A protein surface made largely of loops and rich in acidic side chains is an awkward thing to grip. Its charged and polar groups are already well served by water, and a binder must replace whatever water it displaces with suitable partners. Here that surface belongs to a DUF1330 domain-containing protein from Actinomycetes, and the binder is an 80-residue minibinder. All structures, and all verdicts on whether binding rises, falls or holds, come from computation rather than measurement.

Target: MSTDSGLPPDDRCTVDPRRGQFAQLSALPPDEPVTMLNLLRYREVADYSGAEDLTPVEPITGAEAYRIYTEGAMPHLRAAGAQVISHGQCGPTVIGPADEEWDSILIVRYPNPAAFVDMVKAPEYQSLSRHRTAALADARLIATSV

Starting binder: MRLTLDELRRILRSYGADDEAFEFIVSRVRERARRGLRLLEAPFARDPASGLWYIVRLIVEEITDDTITLESMRIYRRRQ

Modelled complex:
């Protein structure tokens, strides 16, 4: 099997908002709930190269890093008035690109878009969310009106 | 493409993997297969010259006790 050790395999993978995407939330109805759909694929080994101060003594899995994030994030979700609607383990992708798979789905409802935006902008949350960035190989975060 | 697990081990070893790294890769492939998942992407060896990691990305059709059948196998370097 021939390999190309110098090139990344897929540039569609993303774990954080790109320029402009986060600002789109300001266009949503400000007085209506927003339900955030998360699709998550974990790194096999978490990557703390962007947050060296948080680097564990021993390597941990992406799933464990994500668990650290969610445990720390729970008080922030509670303060924002968020409600976890669903949290589940994903199986195979039945319809989609052949190389697209997800490990977990997480669905969280916020009372309004500002509740979500204010939570994620808070410095304490941003510091914690570096565990989330270290945990993930790929993600989608989609605002819905359900 | 069908490989024996010994052949896979030799490929990964040629990039510097030890037996622990190989067993990790195989164990993760098996666990994901039990969930109906085909993709495994993981670091498996460090390139000491560059400080980067060799990453293997497998799309797996089937794994047995002795063989692995792959739709694709890619190896590349990245920070982690």

Each design is compared with the working design, the best so far. Residues are the binder's unless assigned to the target.

## Design 1

Leu37Ile/Arg38Gln/Arg77Gln alters a loop and the last strand. Leu37 rests on target Gly91 and Glu101, the Arg38 backbone hydrogen-bonds to that glutamate, and Arg77 grazes target Ser5. Per the model, the swaps probably lower affinity. The loop contacts survive, but Arg32 and Leu39 lose their bonds to target Glu101, and Arg35 its bond to target Cys90, suggesting a small shift in fit.

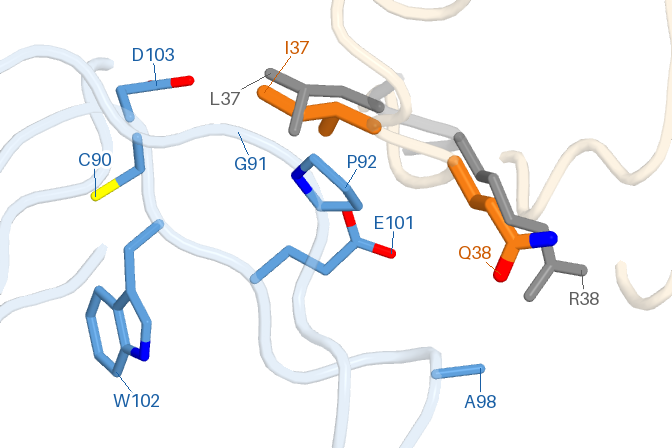
Leu37Ile/Arg38Gln near target Gly91 and Glu101, with old side chains gray, new ones orange and target residues blue. In every panel, a dashed line is a polar contact in that particular model; some don't hold up in repeat predictions, and the text doesn't count them.

## Design 2

Leu37Val/Leu39Phe also changes Leu39, which lies against target Arg41 and Glu101. Predicted affinity is greatly reduced, and no reliable complex emerges. Shrinking one side chain while enlarging its neighbor may spoil the fit around target Glu101.

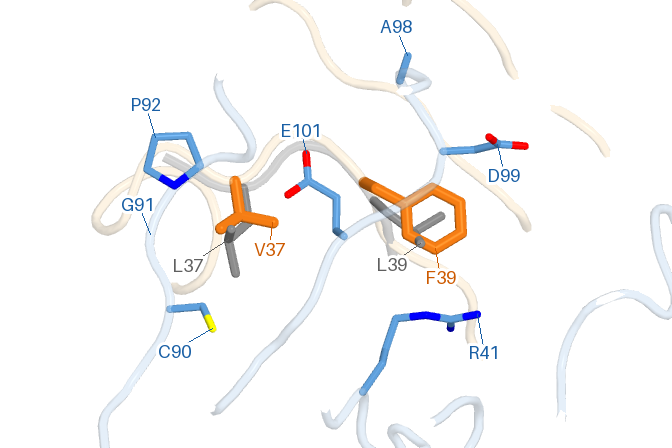
Leu37Val/Leu39Phe beside target Arg41, Gly91 and Glu101.

## Design 3

In Leu40Arg/Glu41Ser/Glu71Lys/Arg74Ile, Leu40 contacts target Glu44 and Glu41 forms a salt bridge with target Arg41; the other two hardly reach the target. Together, the swaps appear in the model to strongly disfavor binding. The binder's placement becomes uncertain, with the lost ion pair one possible cause.

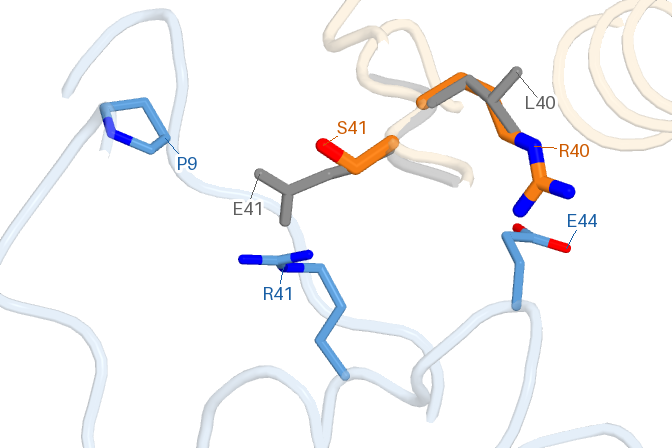
Leu40Arg/Glu41Ser overlaid on the working design's pose, near target Arg41 and Glu44.

## Design 4

Glu41Gly/Glu71Leu replaces the partner of target Arg41 and a glutamate that skims target Ala98. The variant's computed affinity decreases. Gly41 cannot form the salt bridge, and Arg35 loses a hydrogen bond to the backbone of target Asp103. Glycine may also loosen the strand.

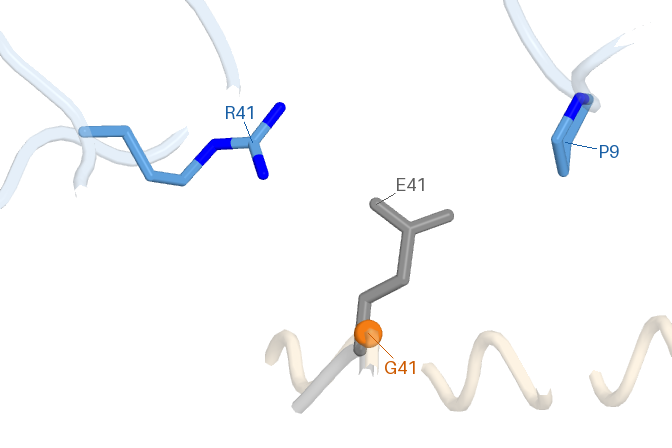
Glu41Gly near target Pro9 and Arg41.

## Design 5

In Met1Ile/Arg57Asn, Met1 touches the target's own Met1, while Arg57 pairs with target Asp99 but sits near the like charge of target Arg41. Predicted binding goes down. Neither new residue keeps a steady contact. Removing positive charge near an acidic loop may contribute.

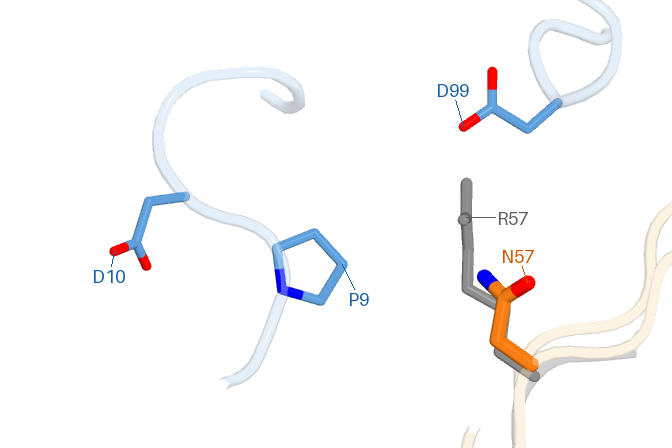
Arg57Asn near target Asp10 and Asp99.

## Design 6

Arg28Gln/Leu39Pro/Leu40Ile/Ala42Met changes Leu39 and three residues surrounding target Glu44, including its salt-bridge partner Arg28. Per the model, affinity probably falls sharply, and no convincing pose is found. Proline lacks an amide hydrogen and distorts strands, so it may break the backbone bond from position 39 to target Glu101, although any of the swaps could contribute.

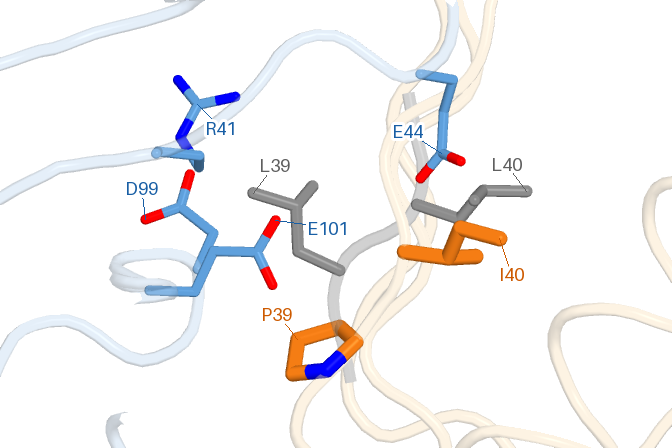
Leu39Pro/Leu40Ile near target Arg41, Glu44 and Glu101.

## Design 7

Met1Lys/Pro43Trp replaces the terminal methionine and a proline resting on target Val45. Expected affinity is reduced. Lys1 keeps its contact, but Trp43 lies against target Arg43 instead, while Ala42 leaves target Glu44 and Gln80 loses a backbone hydrogen bond. The large ring may crowd this loop.

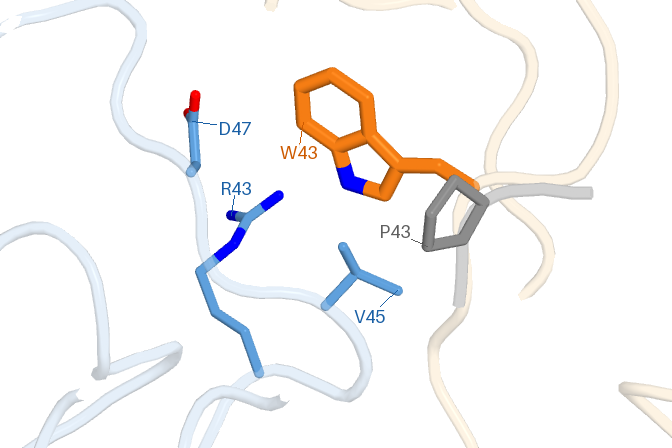
Pro43Trp beside target Arg43, Val45 and Asp47.

## Design 8

In Arg35Phe/Leu37Lys, Arg35 pairs with target Asp103 and hydrogen-bonds to the backbone there and at target Cys90; Leu37 offers only packing. The combination appears, computationally, to favor binding and becomes the working design. Phe35 merely brushes the target, but Lys37 takes over the salt bridge and bonds to the backbone of target Cys90 and Trp102. Its ammonium group plausibly suits this cluster of oxygens, while its carbon chain still lies along target Glu101.

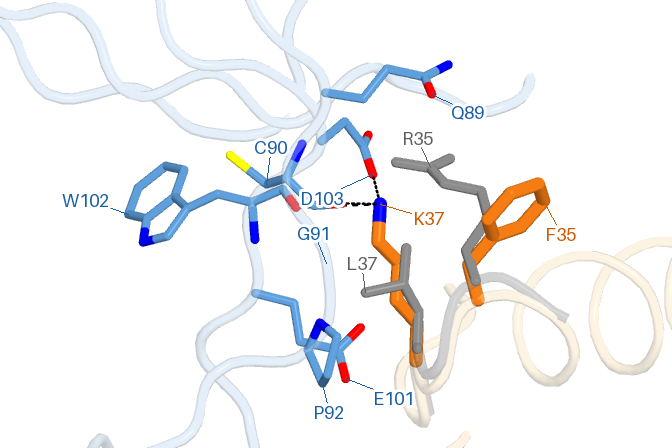
Arg35Phe/Leu37Lys near target Cys90, Glu101, Trp102 and Asp103.

## Design 9

In Tyr15Phe/Arg32Ser/Arg77Gly/Arg79His, Arg32 bridges target Glu101 and Asp103, Arg79 hydrogen-bonds to target Ser49, and the others graze the target's N-terminal segment. The variant's predicted affinity decreases steeply, leaving no dependable pose. Serine has neither the reach nor the charge to serve both carboxylates, a likely part of the loss.

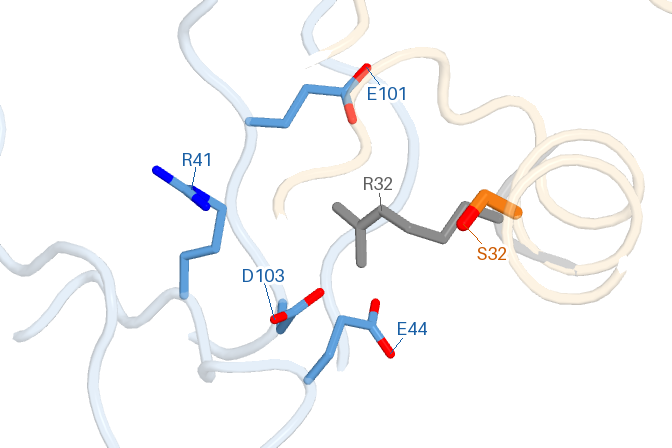
Arg32Ser near target Glu101 and Asp103.

## Design 10

Leu39Val/Glu41Lys changes two strand residues that meet target Arg41, one by packing and one by charge. Modelled binding goes down a long way, and the complex is poorly defined. Lysine would turn an attraction into a repulsion, and valine may be too short to pack.

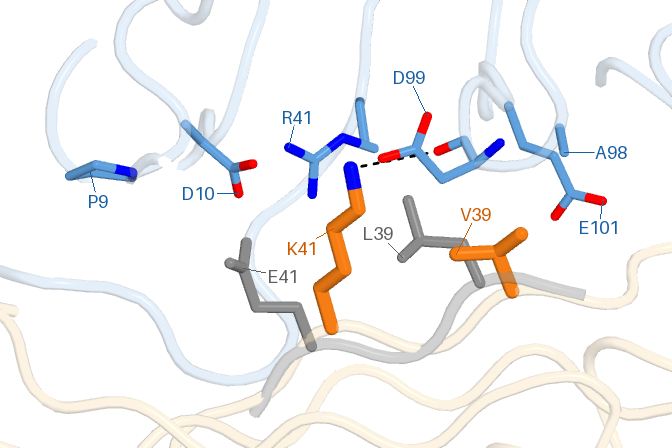
Leu39Val/Glu41Lys near target Arg41 and Glu101.

## Design 11

Met1Ile/Leu3Val alters the first strand, where Met1 touches target Met1 and Leu3 has no lasting contact. Per the model, affinity probably stays about the same, and the working design is kept. Ile1 gives up the terminal contact at little apparent cost, pointing to Arg57Asn as the likelier liability in Design 5.

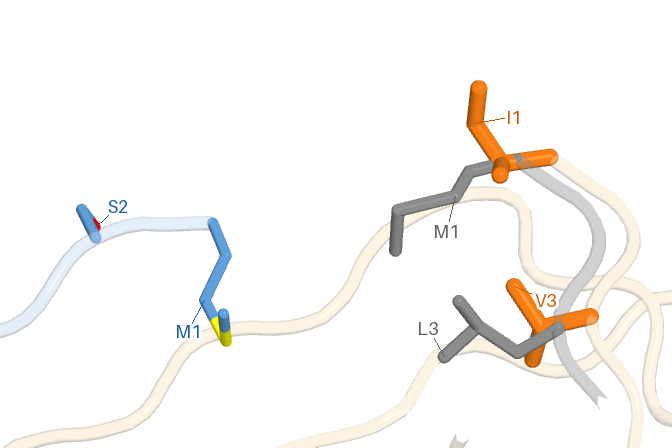
Met1Ile/Leu3Val near target Met1 and Ser2.

## Design 12

In Tyr54Phe/Arg57Lys/Met73Arg, Tyr54 and Met73 only skim the target's N-terminal segment, while Arg57 binds target Asp99. Predicted affinity is improved, and the swaps are carried forward. Arg73 lies against target Met1, whereas Lys57 stays positive but loses the bonds to target Asp99, which therefore seem dispensable. These contacts do not clearly explain the gain.

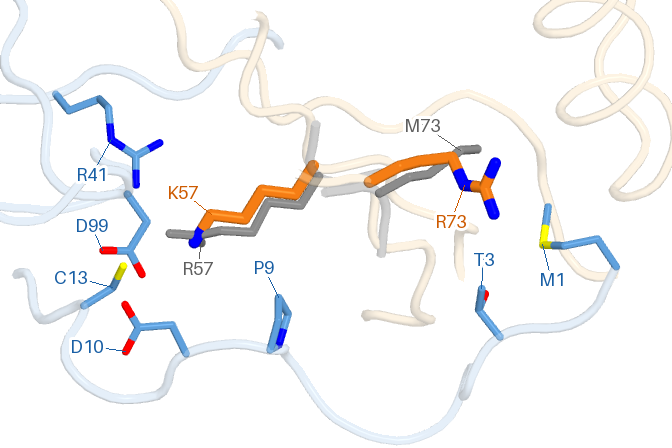
Arg57Lys/Met73Arg near target Met1, Arg41 and Asp99.

## Design 13

In Lys37Glu/Ala42Ser/Arg73Lys/Ile75Asn, Lys37 pairs with target Asp103, Ala42 touches target Glu44, and the last two lie along the target's N-terminal segment. Taken together, the swaps are predicted to strongly disfavor binding. No trustworthy pose results, plausibly because Glu37 would bring negative charge between target Glu101 and Asp103.

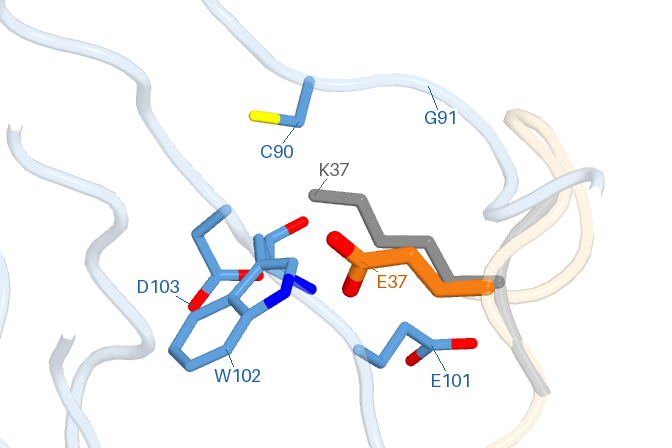
Lys37Glu overlaid on the working design's pose, near target Cys90, Glu101 and Asp103.

## Design 14

Phe24Trp/Trp53Tyr/Ile55Tyr/Glu62Asp changes Phe24, by now only just reaching target Glu44, and three residues without steady target contacts. The variant's computed affinity increases, making it the working design. Trp24 spreads across target Glu44 and Val45, and Arg78 gains a salt bridge with target Asp47. The broader ring is a plausible contributor, though the other swaps could act through the fold.

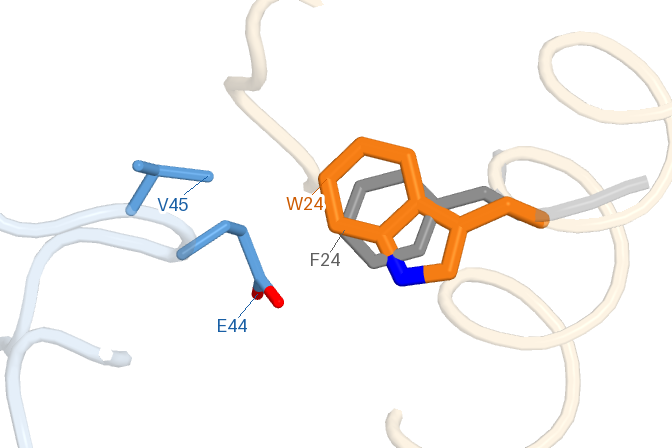
Phe24Trp beside target Glu44 and Val45.

## Design 15

In Arg32Tyr/Glu71Leu/Arg78Asp, Arg32 pairs with target Glu101 and Asp103, Arg78 pairs with target Asp47, and Glu71 is peripheral. Predicted binding drops markedly. Tyr32 hydrogen-bonds to target Glu44 instead, Asp78 faces a like charge, and Ile75 loses its hold on target Asp4. One neutral hydrogen bond seems poor compensation for the lost ion pairs.

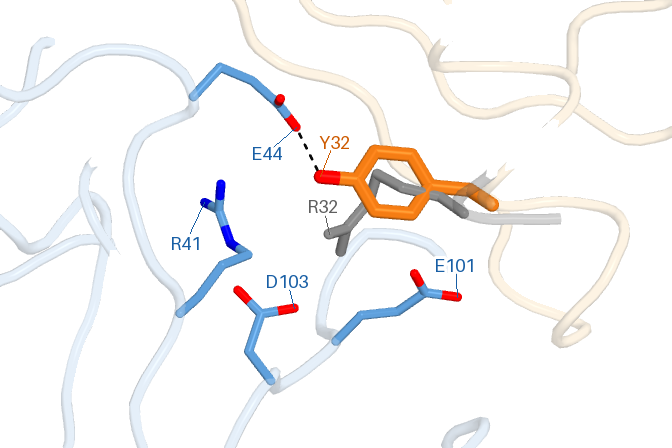
Arg32Tyr near target Glu44, Glu101 and Asp103.

## Design 16

Arg32Phe/Phe35Tyr/Tyr55Thr/Arg73Lys replaces Arg32, two residues with little or no target contact, and Arg73, which now pairs with target Asp4. Per the model, the swaps probably lower affinity substantially. Both arginines' salt bridges disappear, as does the backbone bond from Ile75 to target Asp4. Lysine keeps the charge at 73 but perhaps lacks the reach.

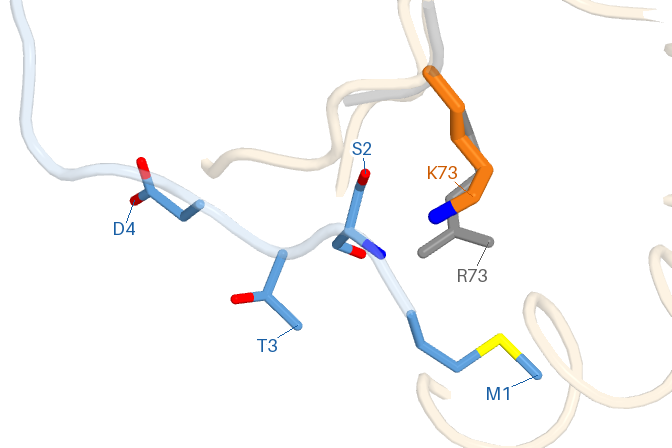
Arg73Lys near target Met1 and Asp4.

## Design 17

In Glu41His/Ile59Leu/Arg78Lys, Glu41 pairs with target Arg41, Ile59 rests on target Ala98 and Asp99, and Arg78 pairs with target Asp47. Expected affinity is much reduced. Leu59 preserves the packing, but the salt bridges from positions 41, 73 and 78 vanish. Lys57 gains one with target Asp99, apparently too little to compensate.

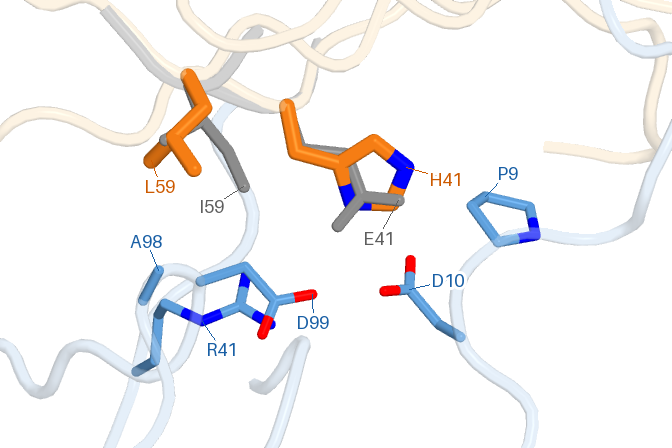
Glu41His/Ile59Leu near target Arg41, Ala98 and Asp99.

## The final binder

The best overall is Design 14, which also carries the swaps of Designs 8 and 12. It is predicted to bind far better than the starting binder, with a confidently modelled interface.

Final binder: MRLTLDELRRILRSYGADDEAFEWIVSRVRERARFGKRLLEAPFARDPASGLYFYVKLIVEDITDDTITLESRRIYRRRQ

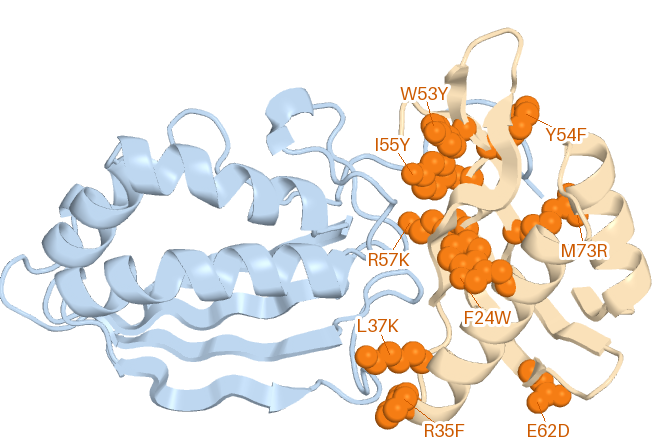
The final complex, with the target pale blue, the binder pale orange and side chains that differ from the start as orange spheres.

The predictions favor long, positive side chains facing the target's acids: Arg32 and Lys37 at target Glu101 and Asp103, Arg28 at target Glu44, Arg73 at target Asp4 and Arg78 at target Asp47. Target Arg41 calls for the opposite charge, supplied by Glu41. Between these ion pairs, the model favors Leu39, with its backbone bond to target Glu101, and a broad Trp24 and compact Pro43 at target Val45. Ile75 and Tyr76 hold the target's N-terminal segment.

Because swaps came in groups, individual roles remain inferences. The most consistent warnings are against replacing Arg32, Leu39 or Glu41, since every design that does so is predicted to bind worse. The predictions also discourage acids at 37 or 78, a bulky ring at 43, and assuming that lysine can always stand in for arginine.